A largely helical surface on which charged side chains lie among aromatic and aliphatic ones poses a chemical problem: a binder cannot cover the nonpolar groups without also displacing water from their polar neighbours. The surface studied here belonged to a TNase-like domain-containing protein from a Halieaceae bacterium. All structures and binding outcomes were computed predictions, and none was measured experimentally.

The target sequence, possibly one domain of the protein, was: MGRLLLFTLLLCTLGANAQTVQDGDSIIRGDGVRVRLYGIDAPEKDQPYGREARRVLKQYMPLVAKMKEYDEDRYGRLVVELFTEDNKSINAAMICSGAAWWYEYYAPDRPQFKQCQEDAQRSKRGLWAEEDVVAPWEWRRR

The starting design, a 65-residue minibinder, was: MIELKSSADYFRAVLEVHAVFMDLKKSGSSGPKTLDEFLEAAAEKTGYDPELFREPFADDFPEER

Computed backbone of the complex, before any changes:
Amino acid sequence: MGRLLLFTLLLCTLGANAQTVQDGDSIIRGDGVRVRLYGIDAPEKDQPYGREARRVLKQYMPLVAKMKEYDEDRYGRLVVELFTEDNKSINAAMICSGAAWWYEYYAPDRPQFKQCQEDAQRSKRGLWAEEDVVAPWEWRRR
Amino acid sequence: MIELKSSADYFRAVLEVHAVFMDLKKSGSSGPKTLDEFLEAAAEKTGYDPELFREPFADDFPEER
Repeated sequence: MGRLLLFTLLLCTLGANAQTVQDGDSIIRGDGVRVRLYGIDAPEKDQPYGREARRVLKQYMPLVAKMKEYDEDRYGRLVVELFTEDNKSINAAMICSGAAWWYEYYAPDRPQFKQCQEDAQRSKRGLWAEEDVVAPWEWRRR
Repeated sequence: MIELKSSADYFRAVLEVHAVFMDLKKSGSSGPKTLDEFLEAAAEKTGYDPELFREPFADDFPEER
């Protein structure tokens, strides 16, 4: 049995790697399944830091090794938390890097997400360095 | 060239490369103008393999597809 990880790294041209990051909290898989990241809300594409948030998720995608499914939402999107091989949450990393908000309404019992957001705010990391910070759910009401 | 041995190392690399990108964008017309120029500068400043961040930054340099 060969080393699966080595094959993937050496053969980066595998066509099955057709995942498309839509924005900082959404992915479309190669099989067409729409994925929504649990408990986070990234700036919209037309919102300050929206393009940057998408890029950060793209940078984290090669690390994804495991997935926890929470539910499927009303629109057929698979709501998930993504993890690295050593069990670090990609969803939390998005918040910690300042690329997404902790969406407290949907994930009220996530102290890691809360701590990540507080640390990013204190450090003025990512979106928290913008001059007039507006939550994506408020931005969508405009 | 720095070897990324853990996910924590990779998260740190992502933050460092992103910070380089933001600093270089603040340079305006004196900053890198192509993806290759950015990747070269980022690798020089951080020591990380430039191919690790080619695809994530492609959309930020749309001149050649």

Each variant was made from, and compared with, the best design so far, termed the reference. All mutations were in the binder, and target residues are identified as such. The starting design, which had no reliably predicted placement on the target, was the first reference.

## Variant 1: three aromatic residues

Tyr10Phe, Phe11Tyr and Phe21Gln, all in helix 1, together came out behind in the prediction. They moved a hydroxyl from one ring to its neighbour and replaced a third ring with an amide. Neither design could be placed with confidence, so no contact explained the difference.

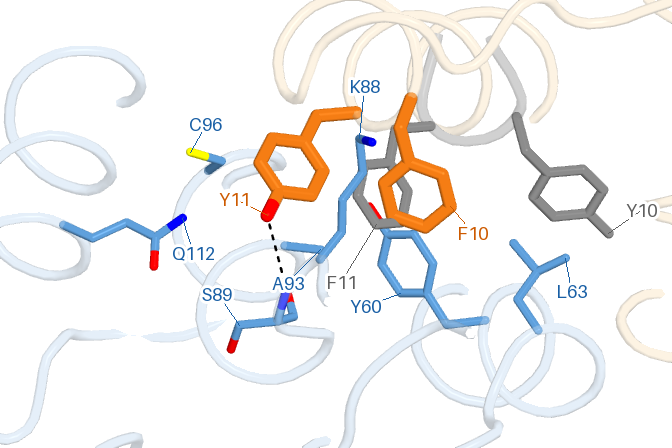
Phe11Tyr and Tyr10Phe near target Tyr60, Leu63 and Lys88, with old side chains in gray, new ones in orange and target residues in blue. In every panel, a dashed line is a polar contact in that particular model; a bond that most other predictions lack is treated as absent in the text.

## Variant 2: position 18

His18Asp, in helix 1, came out ahead and became the reference. The binder now had a defined position in the model, with Asp18 forming a hydrogen bond to target Tyr49 and a salt bridge with target Arg55. A carboxylate can accept a hydrogen bond from tyrosine while pairing with arginine's positive charge. Histidine lacks that negative charge, which probably explained the gain.

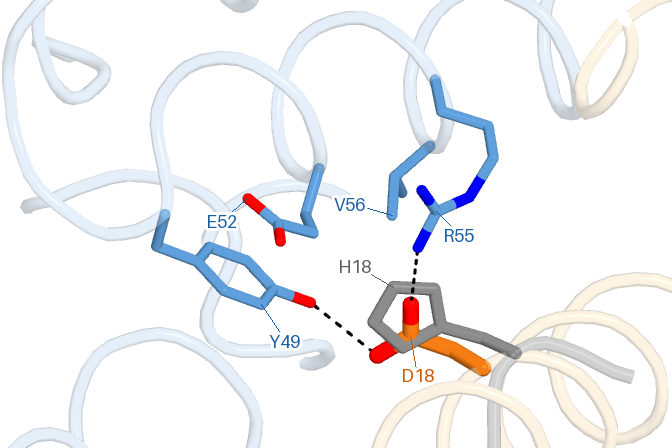
His18Asp with target Tyr49, Glu52, Arg55 and Val56.

## Variant 3: position 21

Phe21Leu fell far behind in the prediction. In the reference, this helix 1 ring lay against target Arg55, whereas with leucine the binder's placement became uncertain again. An aromatic face can interact favorably with arginine's flat, charged end, so hydrophobicity alone appeared insufficient here.

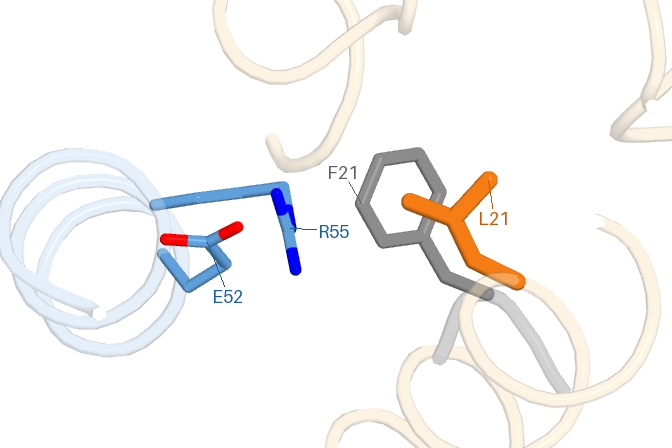
Phe21Leu with target Glu52 and Arg55, the variant superimposed on the earlier design's pose.

## Variant 4: positions 2, 18 and 56

The combination of Ile2Glu, Asp18Leu and Pro56Asp came out behind, leaving no dependable binding geometry. Ile2, in a loop, had made no consistent contact, but Asp18 had engaged target Tyr49 and Arg55, and Pro56 in helix 3 had rested on target Gln59. Leucine could not supply aspartate's polar interactions, although the three effects were not separated.

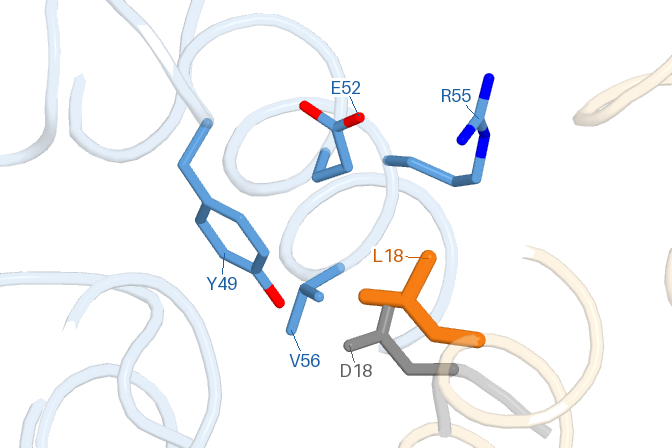
Asp18Leu beside target Tyr49, Glu52, Arg55 and Val56.

## Variant 5: position 15

Leu15Ile put the design far ahead in the prediction and was carried forward. At this helix 1 position, both isomers sat against target Ser97 and Arg125, and the only new contact was between binder Asp18 and target Tyr49, which now packed together. Isoleucine branches closer to the backbone and may have seated the helix more snugly, but the contacts did not account for so large a gain.

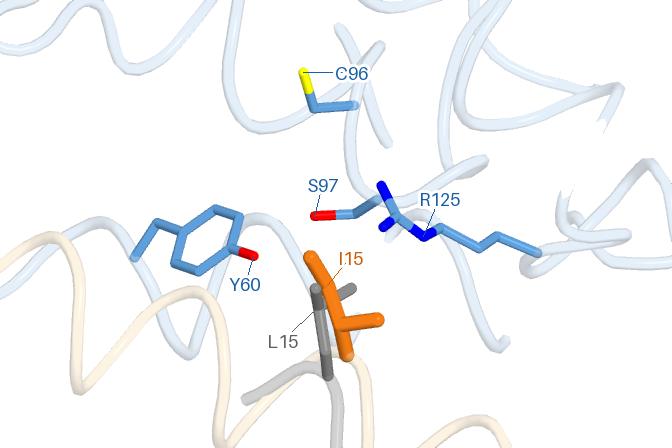
Leu15Ile among target Tyr60, Cys96, Ser97 and Arg125.

## Variant 6: three sites in helix 3

With Phe53Tyr, Phe57Leu and Asp59Asn, the variant came out far behind. Tyr53 made fuller contact with target Gln59, which phenylalanine had only grazed, and Leu57 still met target Arg55. However, Asn59 lost the backbone hydrogen bond to target Arg51 and only brushed target Arg54 and Lys58. Removing a negative charge and an aromatic ring beside these basic residues could each have contributed.

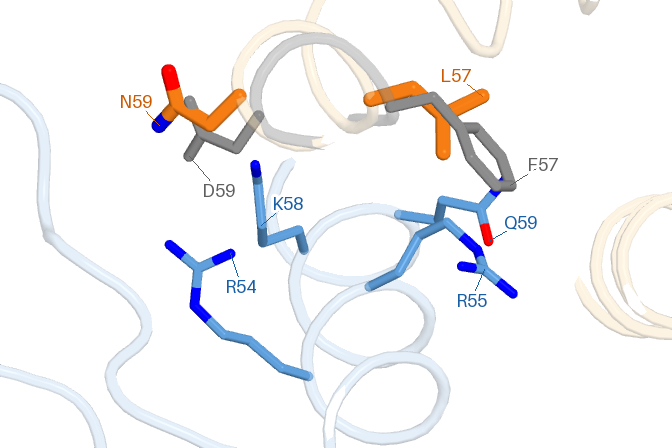
Asp59Asn and Phe57Leu with target Arg54, Arg55, Lys58 and Gln59, the old binder superimposed on the new pose.

## Variant 7: positions 7, 8 and 13

Ser7Thr, Ala8Asp and Ala13Met jointly came out ahead, and all three entered the reference. Near the start of helix 1, Thr7 kept serine's hydrogen bond to target Asp86 and its contact with target Thr84, while also reaching target Lys88. Asp8 lay against that lysine and formed a salt bridge with it, where alanine had lacked a steady partner. Position 13 made no lasting contact in either form. Better engagement of the lysine was a plausible cause, though no mutation could be credited alone.

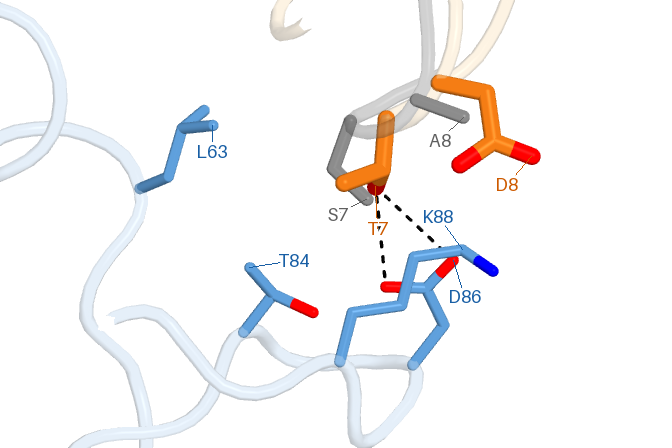
Ser7Thr and Ala8Asp with target Leu63, Thr84, Asp86 and Lys88.

## Variant 8: three new charges

The prediction placed Phe21Glu, Met22Arg and Phe57Asp, made together, far behind. Glu21 exchanged packing on target Glu52 and Arg55 for a salt bridge with the arginine. Residue 22 left target Tyr49 and Glu52 for target Ala129, and residue 57 lost its hold on target Arg55.

The binder shifted, gaining some contacts but losing the salt bridges from Asp18 to target Arg55 and from Asp59 to target Lys58, along with the contact of Pro56 with target Gln59. A new ion pair apparently could not compensate for this wider disruption.

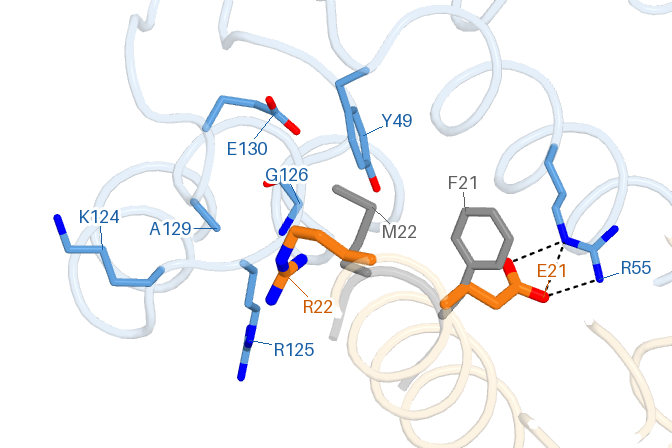
Met22Arg and Phe21Glu near target Tyr49, Arg55, Arg125 and Ala129.

## Variant 9: positions 22, 40 and 59

A variant carrying Met22Asp, Glu40Ala and Asp59Glu finished behind the reference. Met22, in helix 1, had covered target Tyr49 and Glu52; aspartate hydrogen-bonded to the tyrosine but brought a like charge near the glutamate. Position 40, in helix 2, had no stable contact before or after. Glu59 preserved the backbone hydrogen bond to target Arg51 and the salt bridges with target Arg54 and Lys58. Position 22 was thus the likeliest source of the loss.

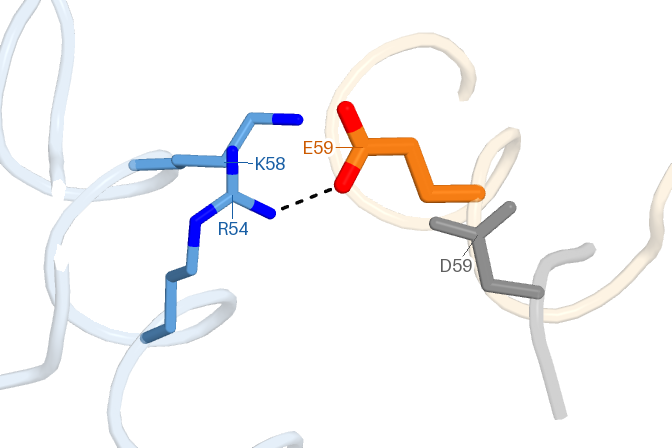
Asp59Glu with target Arg54 and Lys58.

## Variant 10: positions 8, 11 and 21

Asp8Asn, Phe11Met and Phe21Leu came out behind as a set. Neutral Asn8 still touched target Lys88 but could not form the salt bridge. Phe11 had nestled among target Tyr60, Leu63, Lys88, Ile90 and Ala93, and methionine reached all but the isoleucine. Leu21 only skimmed target Arg55, whereas the ring had lain against both it and target Glu52. Each mutation gave up an interaction, so the cost may have been shared.

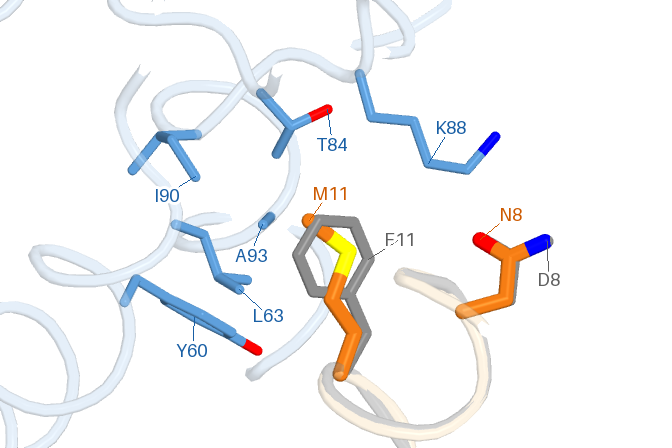
Phe11Met and Asp8Asn near target Tyr60, Leu63, Lys88, Ile90 and Ala93.

## Variant 11: positions 8, 53 and 60

Together, Asp8Trp, Phe53Tyr and Asp60Leu left the design far behind, with no reliable position on the target. Asp8 had paired with target Lys88, and Asp60 in helix 3 with target Arg51 and Arg55, while Phe53 had scarcely reached target Gln59. Losing salt bridges in two regions was a reasonable explanation, but Phe53Tyr, also present in variant 6, could not be excluded.

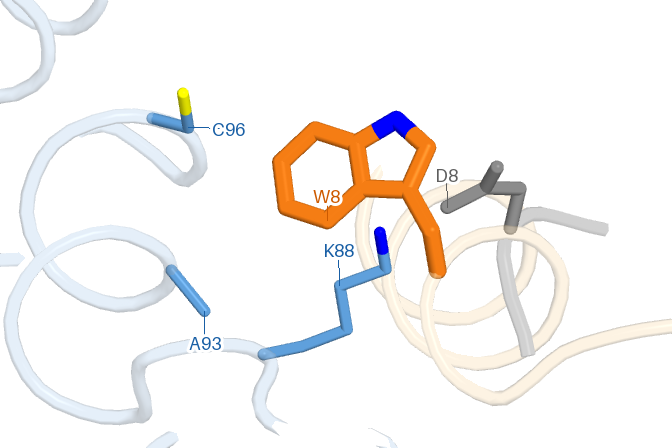
Asp8Trp with target Lys88, Ala93 and Cys96.

## Variant 12: position 52

Leu52Ile came out about level with the reference and was not retained. Neither isomer at this helix 3 position contacted the target consistently, so the change in branching presumably had little to act on.

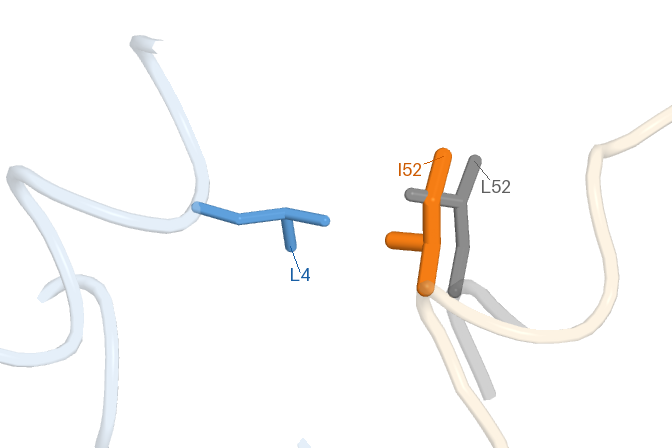
Leu52Ile with target Leu4.

## Variant 13: position 63

Glu63Asp left the prediction essentially unchanged, and the reference stood. The mutation shortened a loop side chain while preserving its charge, and neither acid had a regular partner on the target.

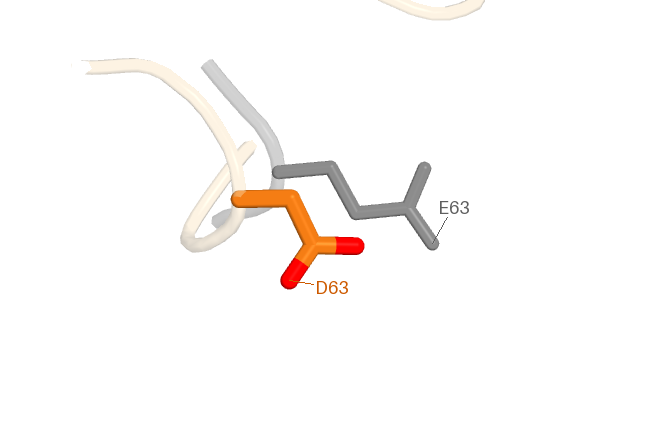
Glu63Asp, with no target residue close enough to be drawn.

## Variant 14: position 22

On its own, Met22Asp came out behind. As in variant 9, packing on target Tyr49 and Glu52 gave way to a hydrogen bond with the former and a like charge near the latter. Binder Phe11 gained a contact with target Thr84, but Asp18 no longer packed against target Tyr49, nor Phe21 against target Glu52. Lost packing, probably compounded by repulsion, seemed to outweigh the new hydrogen bond.

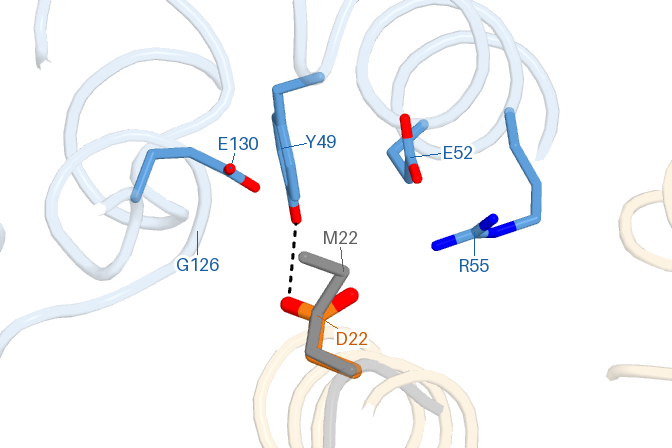
Met22Asp near target Tyr49, Glu52, Arg55 and Glu130.

## Variant 15: position 59

Asp59Glu alone roughly tied with the reference and was not adopted. The longer acid kept the salt bridges with target Arg54 and Lys58, although here the backbone hydrogen bond to target Arg51 was absent. Charge therefore appeared to matter more than length, supporting Met22Asp as the main liability in variant 9.

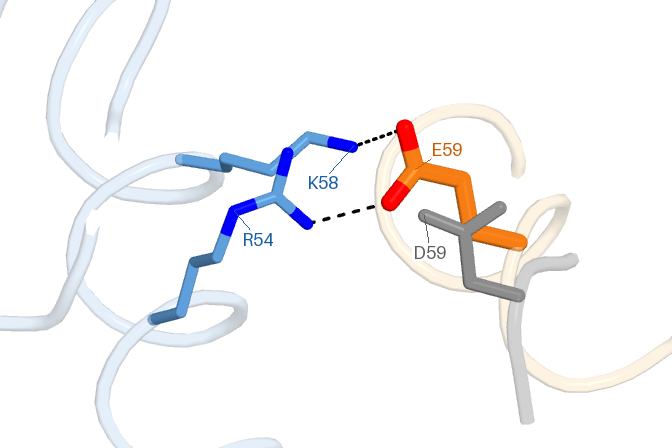
Asp59Glu beside target Arg54 and Lys58.

## Variant 16: proline at position 18

Asp18Pro fell behind in the prediction. Proline lost the hydrogen bond and packing with target Tyr49 and the salt bridge with target Arg55, making only glancing contact with that arginine and target Gln59. Binder Asp8, Phe21 and Met22 also each lost a packing contact. Besides lacking the carboxylate, proline has no backbone amide hydrogen and may have disturbed helix 1.

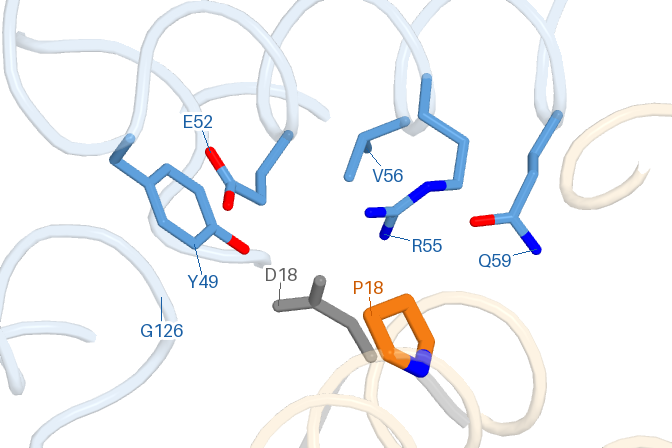
Asp18Pro near target Tyr49, Glu52, Arg55 and Gln59.

## Variant 17: position 7

With Thr7His, the design came out neither ahead nor behind, and threonine was kept. Histidine maintained the hydrogen bond to target Asp86 and the contacts with target Thr84 and Lys88. It also reached target Leu63, while binder Tyr10 gained packing against target Gln59 and Tyr60. These additional contacts brought no clear gain in predicted binding.

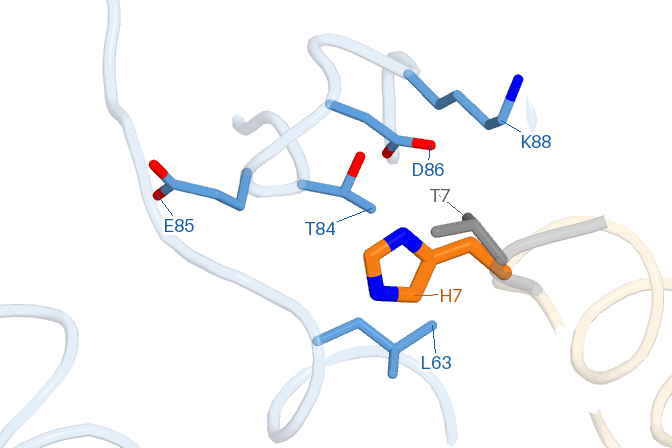
Thr7His with target Leu63, Thr84, Asp86 and Lys88.

## Variant 18: position 14

Val14Tyr came out behind the reference. Both side chains, in the middle of helix 1, lay against target Gln59 and Tyr60. With tyrosine, however, binder Tyr10 lost its hydrogen bond to the backbone of target Gln59, and Asp8 and Asp18 lost packing against target Lys88 and Tyr49, respectively. The larger residue may have propped the helix away from the surface.

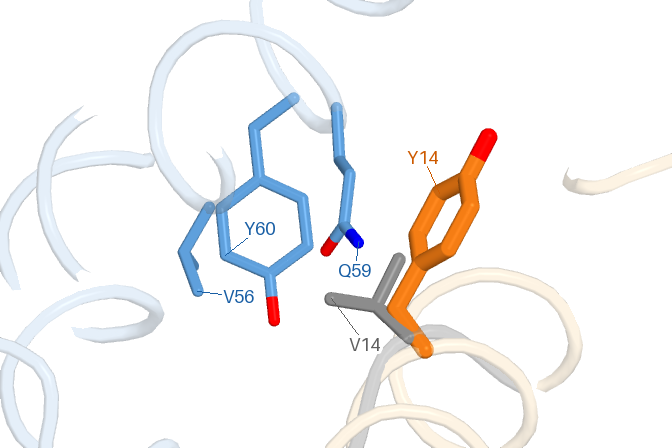
Val14Tyr with target Val56, Gln59 and Tyr60.

## The resulting interface

The best design overall was variant 7, which carried Ser7Thr, Ala8Asp, Ala13Met, Leu15Ile and His18Asp. It came out far ahead of the starting design in the prediction, with a confidently modelled interface.

Its sequence was: MIELKSTDDYFRMVIEVDAVFMDLKKSGSSGPKTLDEFLEAAAEKTGYDPELFREPFADDFPEER

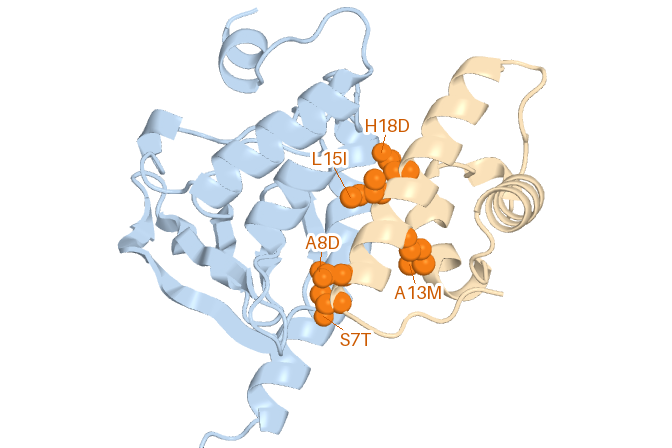
The whole final complex, with the target in pale blue, the binder in pale orange and side chains that differ from the start as orange spheres.

The predictions favored a binder that presented acids and nonpolar side chains from helices 1 and 3. Single mutations gave the firmest preferences: aspartate at 18 for target Tyr49 and Arg55, an aromatic ring at 21 against the same arginine, isoleucine at 15 against target Ser97 and Arg125, compact valine at 14 against target Gln59 and Tyr60, and uncharged methionine at 22 beside target Glu52. Either acid served at 59, facing target Arg54 and Lys58, and either threonine or histidine at 7 supplied the hydrogen bond to target Asp86.

Contacts and combined mutations more tentatively supported acids at 8 and 60, phenylalanine at 11 in the largely nonpolar patch around target Leu63 and Ile90, and Tyr10, Pro56 and Phe57 along the helix bearing target Arg55 and Gln59. Binder Lys25 paired with target Glu52 but was never varied. The predictions disfavored leucine at 15 or 21, a bulky ring at 14, proline at 18, an acid at 22, and combinations that removed acids facing the target's lysines and arginines.